The target is an SCO family protein from Chitinophagales: MMNRQFYSRAVALLILLGFPLGFFFYYKQKIDALPHQAKTVQTFWNTPYFKYQTQNGDSLSADDLKGFIYVADFIYTNCGSMCPNLSKTMSDIETNFTDNQKLKLVSFSVDPERDSVPALKQYAARFGARDGKWYFLRGQKDSVLRMAEEGFKLPVVANDHPMAGDEFAHSERIVLVDANGMIRGFYNGFEKDRVDSLNNNIAKLLVELQGTLPL

The starting binder is a 122-residue nanobody: QVQLVESGGGMVQPGGSLRLSCAASGFTFSDYVMSWVRRAPGKGPEWVSTIASKTGNPYYADSVKGRFTISRDNAKNTLYLQMNSLKPEDTALYYCARLLTSGDLYDHKGYWGQGTQVTVSS

Co-folded model of the target and the binder:
């Protein structure tokens, strides 16, 4: 009578071979899958609608920026050292991508009472802003602050006392927006590693926007 | 007429090195941001690296950072990609790309070259 021992040996062989082979194929499948997961740039939410006056006196809207990748910040021209340092970071980004017309830069003024069209034009010239590439926008104060807080989800507070140091806790953020108006990231403009990451993601999105490869 | 011609591809073993070149003509090479893009079998295009025109600052995908080095020689109108510590997942067709504006000033026909094949296998 060999049926019970034969069955017992067959089951033991299936266990001894099947589980190691199963774990090997599972492990190999997981290892083989790892290199396939090229990271995309993170996706957040859509920017709010906006339409504001530029430093040249004309208008720019969120719809005018569709089809362009852009970076955005929030500034005011009577700011101490924080806004000029952030605007220097924006100027360096403009310089890196000067000849690419698919990248735009946008600076929203949170202080329209002092940031007139001529004041914004002078500030833009100070940082070498190129017409058609870097826009400085002004609108009604409450509209811009609401847009920043509710749309960009950045708590930005314009202070009636501009010498207070902490009124713009999120003013050091540079926001990356893709060509569909989707926010793709928030970057501290004073931290080199964060600015380097921002520039890497700008380059990636520009290639993706322009990149239908042959075949 | 814009032309980009890639070269320097081939077959290497894992851990090996290759240097890709891209000869550019028909435009003022020094004025343009240049990129490398790759396409692996059965996959869509993947950005590899970009070098800025004015600053010369290099930028890399996370998958190649520390292993690949992008450079340019504006006097020779040539873009380079030095690829070290190559892995099987680097196997792809590598394209030189000019990052382009929408076409108010330029002919869009020459954005990518024909590509050069890199194969990493034992």
């Amino acid at each position: 009578m060999m049926n019970r021992q034969f069955y017992s040996r067959a089951v033991a062989l299936l266990i001894l071979l099947g589980f190691p082979l199963g774990f090997f194929f599972y492990y190999k499948q997981k290892i083989d899958a790892l290199p396939h997961q090229a990271k995309t740039v993170q996706t957040f939410w859509n920017t709010p609608y906006f339409k504001y006056q530029t430093q040249n006196g004309d208008s720019l809207s969120a719809d005018d920026l569709k089809g362009f990748i852009y970076v955005a910040d929030f500034i005011y021209t009577n700011c101490g050292s924080m806004c000029p340092n952030l605007s220097k970071t924006m100027s360096d980004i403009e310089t890196n991508f000067t000849d690419n017309q698919k990248l735009k830069l946008v600076s929203f003024s949170v202080d329209p009472e002092r940031d007139s069209v001529p004041a914004l034009k002078q500030y833009a010239a100070r940082f070498g802003a190129r017409d058609g590439k870097w826009y400085f926008l002004r609108g009604q104060k409450d509209s811009v602050l609401r847009m920043a807080e509710e749309g960009f989800k950045l708590p930005v507070v314009a202070n009636d006392h501009p010498m207070a140091g902490d009124e713009f806790a999120h003013s050091e953020r540079i926001v990356l927006v893709d060509a569909n108006g989707m926010i793709r990231g928030f970057y501290n403009g004073f931290e080199k590693d964060r600015v380097d990451s921002l520039n890497n993601n700008i380059a990636k999105l520009l290639v993706e926007l322009q990149g239908t490869l042959p075949l | 007429q814009v032309q980009l011609v890639e070269s320097g591809g081939g077959m290497v073993q894992p851990g090996g090195s290759l240097r890709l070149s891209c000869a550019a003509s028909g435009f003022t090479f020094s004025d343009y941001v240049m990129s490398w893009v790759r396409r692996a079998p059965g996959k869509g295009p993947e950005w590899v690296s970009t070098i800025a025109s004015k600053t010369g600052n290099p930028y890399y995908a996370d998958s190649v950072k520390g292993r690949f080095t992008i450079s340019r020689d504006n006097a020779k109108n040539t873009l380079y990609l030095q690829m070290n510590s190559l892995k099987p997942e680097d196997t792809a067709l590598y394209y030189c790309a000019r990052l382009l504006t929408s076409g108010d000033l330029y002919d869009h026909k020459g954005y990518w070259g024909q590509g050069t094949q890199v194969t990493v296998s034992s």

The site combines a polar stretch of the target, from Thr95 to Lys102, with a helical face bearing Asn200, Ala203 and Val207 and a tail around Leu213. Numbering runs sequentially along each chain and follows no antibody scheme. All structures and binding outcomes here are computed, and none comes from an experiment. Each design adds one mutation to the parent, the best sequence so far, and only improvements are carried forward.

The first design makes T50S in CDR2, where Thr50 rests against target Ala203. Computed binding goes down. The variant cannot be placed reliably on the target, so its contacts are unknown, but the methyl group that serine lacks may help seat this parent on the helix.

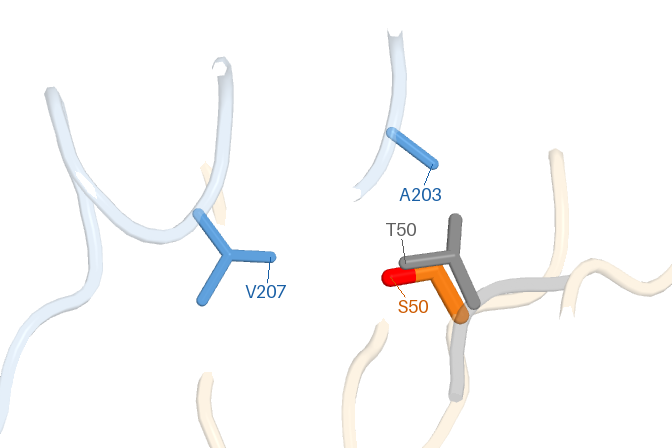
T50S beside target Ala203 and Val207, with the old side chain gray, the new one orange and target residues blue. Only one of the repeated predictions is pictured each time, with dashes for its possible hydrogen bonds; some don't hold up in repeat predictions, and the text doesn't count them.

H108N changes a CDR3 histidine that has no lasting contact with the target. The design is a better predicted binder and becomes the parent. Asn108 finds no steady partner either, so the contacts do not explain the gain.

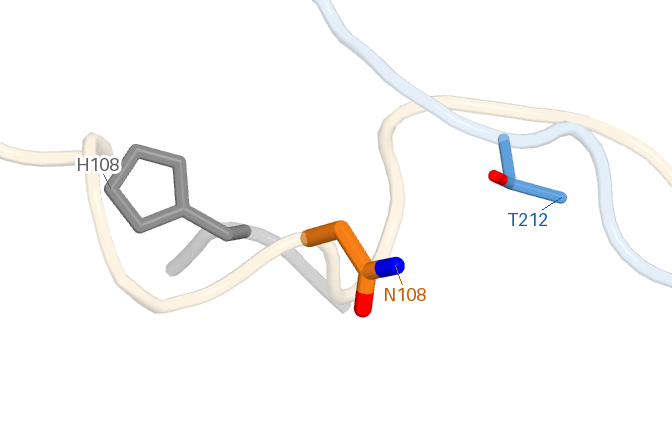
H108N, shown with target Thr212.

In CDR2, K54Y replaces a lysine that forms a salt bridge with target Asp99. Computed binding falls sharply, and no dependable model of the complex emerges. Tyrosine cannot pair charges with the aspartate, and its bulky ring may also fit poorly at this polar patch.

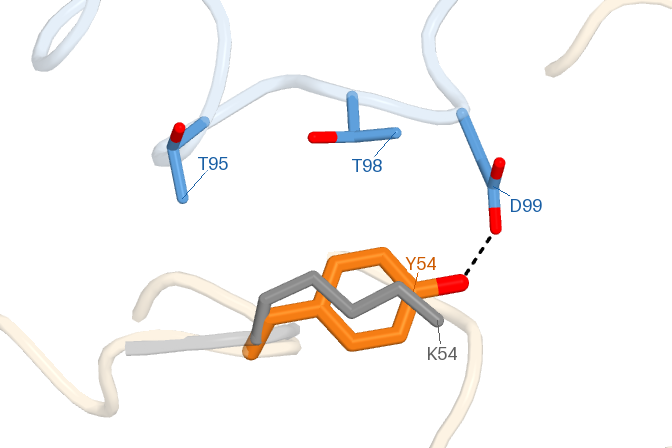
K54Y near target Thr95, Thr98 and Asp99.

Y59P removes a CDR2 tyrosine that hydrogen-bonds to target Asn96 and lies against Asn199 and Asn200. The result is a far poorer predicted binder, with an uncertain position on the target. Proline offers neither the aromatic ring nor the hydroxyl, and it probably distorts the local backbone too.

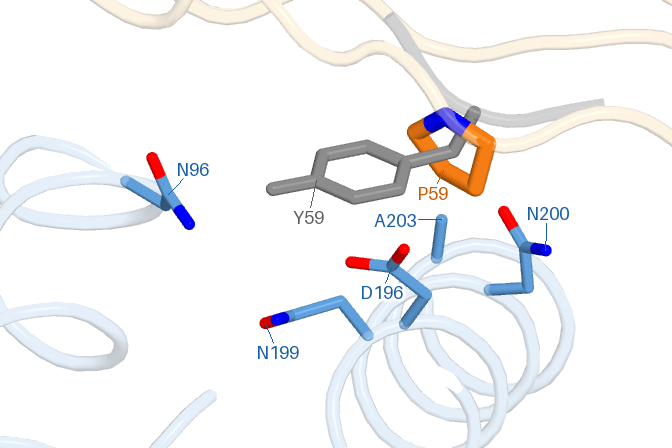
Y59P, laid onto the parent's pose, with target Asn96, Asp196, Asn199, Asn200 and Ala203.

V33W enlarges a CDR1 valine that only grazes target Asn96 and Phe97. Computed binding goes up, and the mutation is kept. Trp33 packs against target Phe97, Asp99, Asn100 and Leu206 and hydrogen-bonds to Asp99. The indole seems to fill space that valine could not reach. Nearby, binder Asp31 no longer sits close to the like-charged Asp99, which may also help, although binder Lys54 loses its salt bridge and Ala52 its packing.

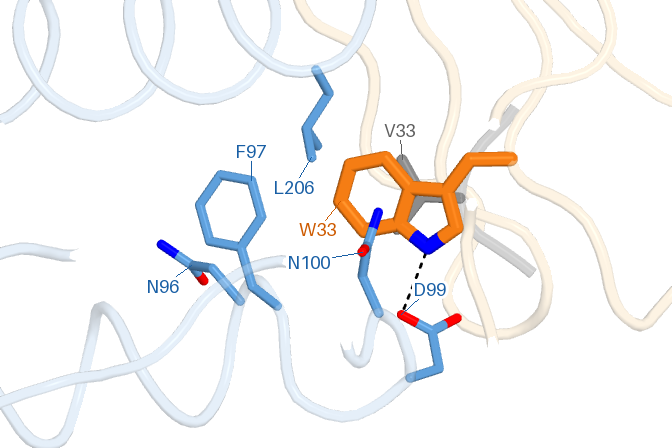
V33W among target Asn96, Phe97, Asp99, Asn100 and Leu206.

In CDR3, L100N alters a leucine that leans on target Lys102 and Leu209 while its backbone hydrogen-bonds to Gln210. This design is a far better predicted binder and takes over as parent. The asparagine keeps the backbone bond and gives up the packing, while the backbones of binder Ser102 and Asp107 gain hydrogen bonds to target Lys102. A smaller, polar residue probably lets the loop settle around that lysine, outweighing contacts lost by binder Thr50, Arg98 and Trp112.

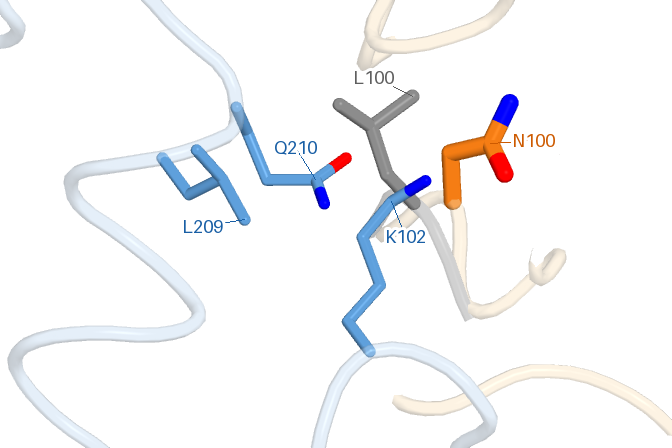
L100N with target Lys102, Leu209 and Gln210.

S102T adds a methyl group to binder Ser102, whose backbone now bonds to target Lys102. Computed binding drops. Thr102 loses that bond and merely brushes target Gln101, although binder Thr50, Arg98 and Trp112 recover their earlier contacts. A branched side chain may disturb the shape of the loop.

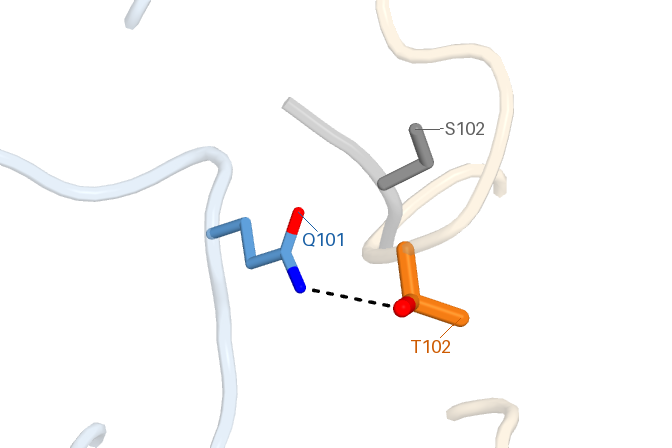
S102T beside target Gln101.

S102E puts a longer, acidic residue at the same lysine-binding position. The design is a poorer predicted binder. Glu102 retains the backbone bond, but binder Asp107 and Asn108 lose their hydrogen bonds to target Lys102, and binder Leu105 shifts from target Phe68 to Leu209. The loop appears to rearrange without gaining a salt bridge.

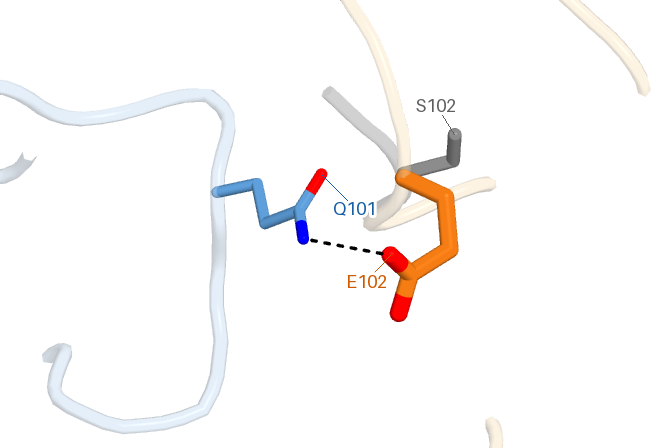
S102E beside target Gln101.

D107E lengthens a CDR3 aspartate that also bonds to target Lys102 through its backbone. Computed binding is essentially unchanged, so the parent stays. Glu107 makes no persistent contact, which suggests that this one bond is dispensable.

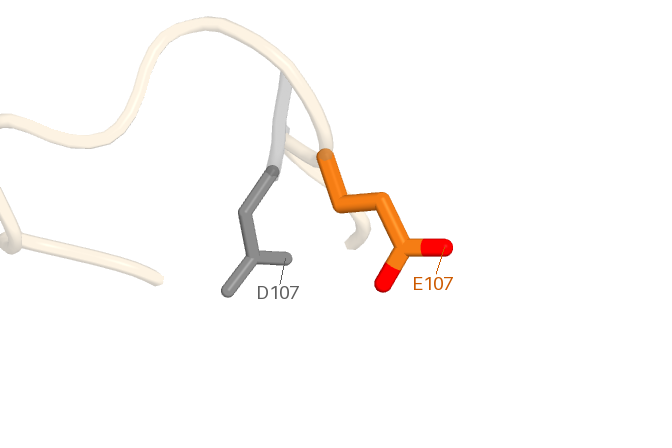
D107E, with no target residue near enough to draw.

S102D tries a shorter acid in place of binder Ser102, again at the backbone bond to target Lys102. Computed binding declines. That bond survives, while the one from binder Asp107 disappears, a loss that D107E tolerated and so an incomplete explanation. Since threonine, glutamate and aspartate all fall short, serine's small size may be what suits the position.

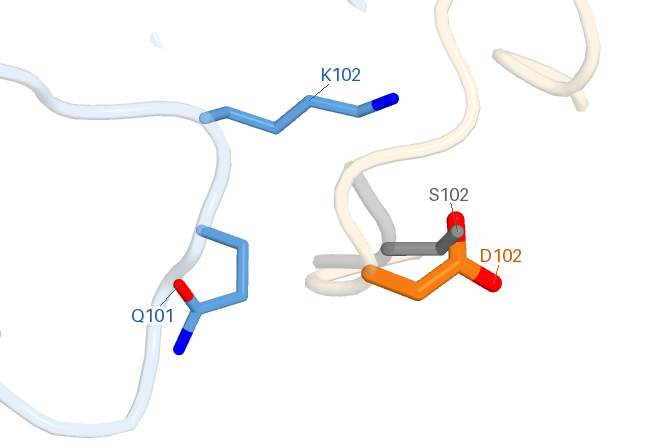
S102D with target Gln101 and Lys102.

N100Y places a ring at binder Asn100, whose backbone bonds to target Gln210. A far poorer predicted binder results. Tyr100 packs against Gln210 without the hydrogen bond, binder Ser102 and Asp107 both let go of target Lys102, and binder Asn57 loses its bond to target Asn96. Like leucine, tyrosine may be too bulky for the loop to close around the lysine.

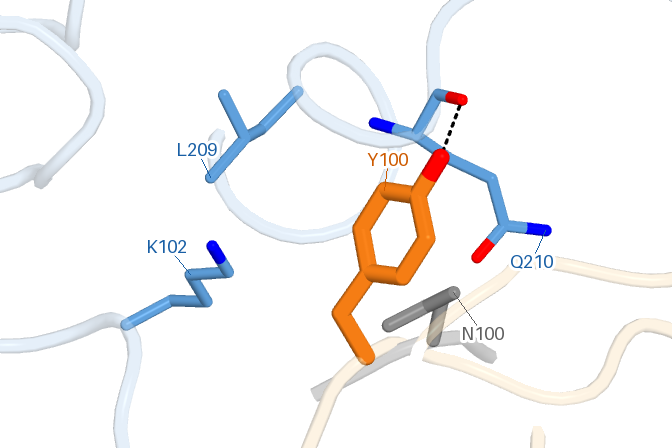
N100Y with target Lys102, Leu209 and Gln210.

T50S is now made in the current parent, where Thr50 only skims target Val207. Computed binding holds about level, and the mutation is not kept. Ser50 touches Val207 just as lightly, with a few contacts exchanged elsewhere. The methyl group presumably matters less now that it no longer rests on target Ala203, an example of how a mutation's effect depends on its background.

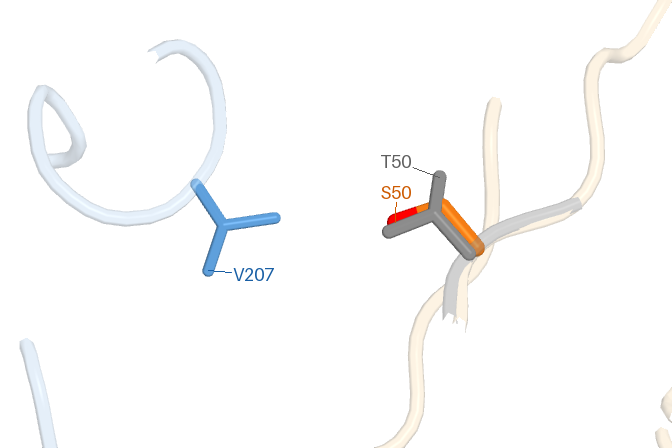
T50S beside target Val207.

Y59L replaces the CDR2 ring that in this parent spans target Phe97, Asn199, Asn200 and Ala203. Computed binding goes down. Leu59 reaches only Asn199, and neighboring binder residues Trp47 and Asn57 each lose a contact. Hydrophobic character alone seems insufficient where a broad, flat ring bridges two parts of the site.

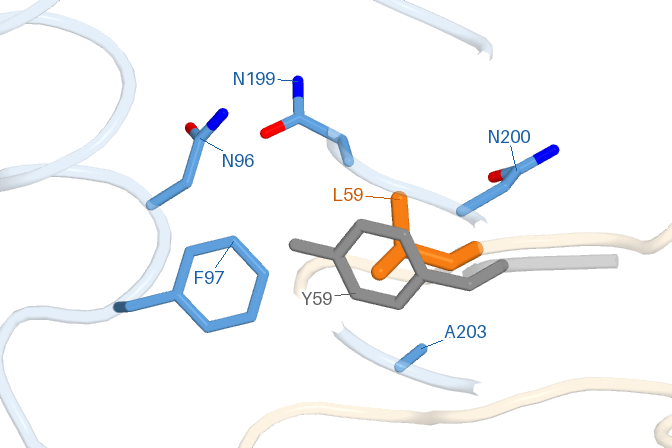
Y59L with target Asn96, Phe97, Asn199, Asn200 and Ala203.

In CDR3, T101E changes a threonine that sits against target Asn100 and shares a backbone-to-backbone hydrogen bond with Gln101. The design is a much poorer predicted binder. Glu101 makes only glancing contact with target residues Asp99 to Lys102, and binder Asn57 and Asp107 lose their hydrogen bonds. The longer side chain may prevent the backbones from meeting, and target Asp99 may repel its charge.

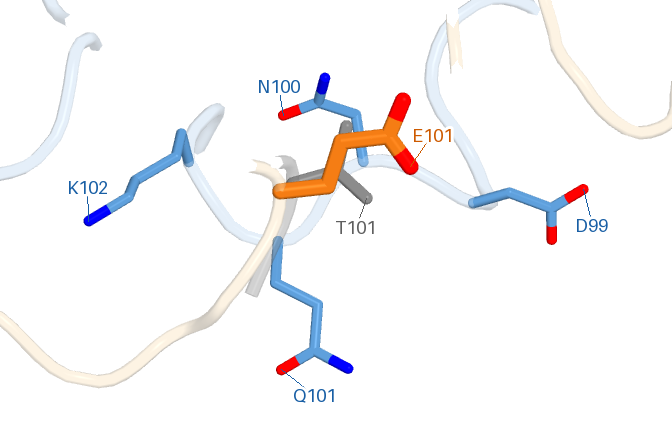
T101E with target Asp99, Asn100, Gln101 and Lys102.

N57T exchanges a CDR2 asparagine that hydrogen-bonds to target Asn96. Predicted binding weakens. Thr57 has no stable contact and the rest of the interface is unchanged, so its hydroxyl probably cannot reach as far as the amide did.

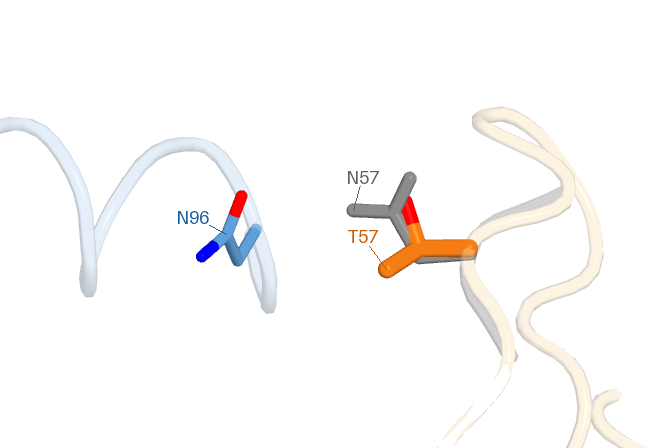
N57T beside target Asn96.

W33F shrinks the CDR1 tryptophan that covers target Phe97, Asp99 and Asn100 and hydrogen-bonds to Asp99. This gives a poorer predicted binder. Phe33 packs against the same three residues but has no donor for the hydrogen bond, which points to the indole NH as part of tryptophan's advantage.

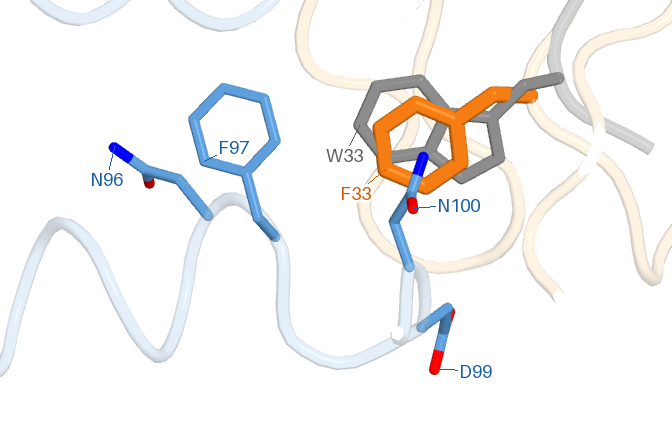
W33F among target Asn96, Phe97, Asp99 and Asn100.

L105Y alters a CDR3 leucine lying against target Gly67 and Phe68. Computed binding scarcely moves, and the parent is retained. Tyr105 touches only Gly67. Binder Asp104 and Asn108 lose hydrogen bonds to target Lys102, while binder Asn100 gains packing against it, so the changes may roughly offset one another.

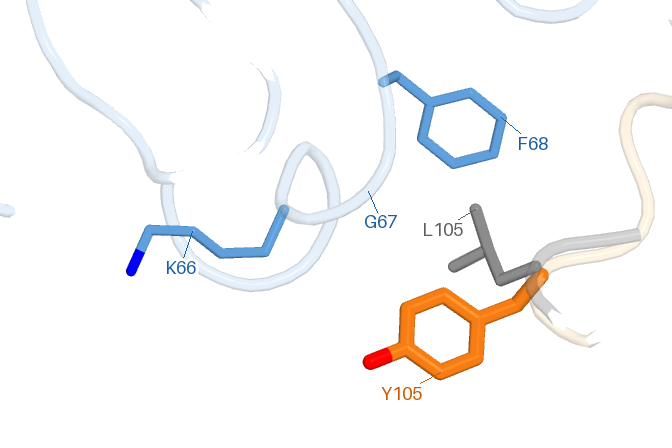
L105Y with target Lys66, Gly67 and Phe68.

The best design overall is V33W/L100N/H108N, a far better predicted binder than the start, with a confidently modelled interface: QVQLVESGGGMVQPGGSLRLSCAASGFTFSDYWMSWVRRAPGKGPEWVSTIASKTGNPYYADSVKGRFTISRDNAKNTLYLQMNSLKPEDTALYYCARLNTSGDLYDNKGYWGQGTQVTVSS

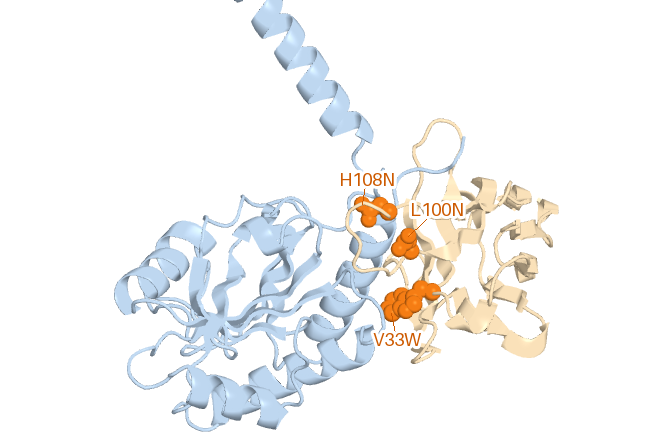
The final complex, with the target pale blue, the binder pale orange and the side chains of V33W/L100N/H108N as orange spheres.

Against this target, the predictions favor two aromatic anchors in CDR1 and CDR2. A tryptophan at binder position 33 both packs against and hydrogen-bonds to target Asp99, and a tyrosine at 59 bridges target Phe97 and the helix around Asn200. Between them, an asparagine at 57 reaches target Asn96. The binder's framework residues Trp47 and Trp112 cover the target's helix and tail in the model, though neither was varied.

In CDR3, the predictions favor compact polar residues that appear to let the backbone do the bonding. Binder Asn100, Thr101 and Ser102 engage target Gln210, Gln101 and Lys102 respectively, and binder Asn108 adds another hydrogen bond to that lysine. Binder positions 105 and 107 tolerate the substitutions tried, as does 50 in the final background. The changes to avoid in the binder are bulky hydrophobic residues at 100, glutamate at 101, larger or acidic residues at 102, tyrosine at 54 and loss of the aromatic ring at 59. Although CDR3 surrounds a positive charge, the models favor meeting it with well-placed hydrogen bonds over adding acidic side chains.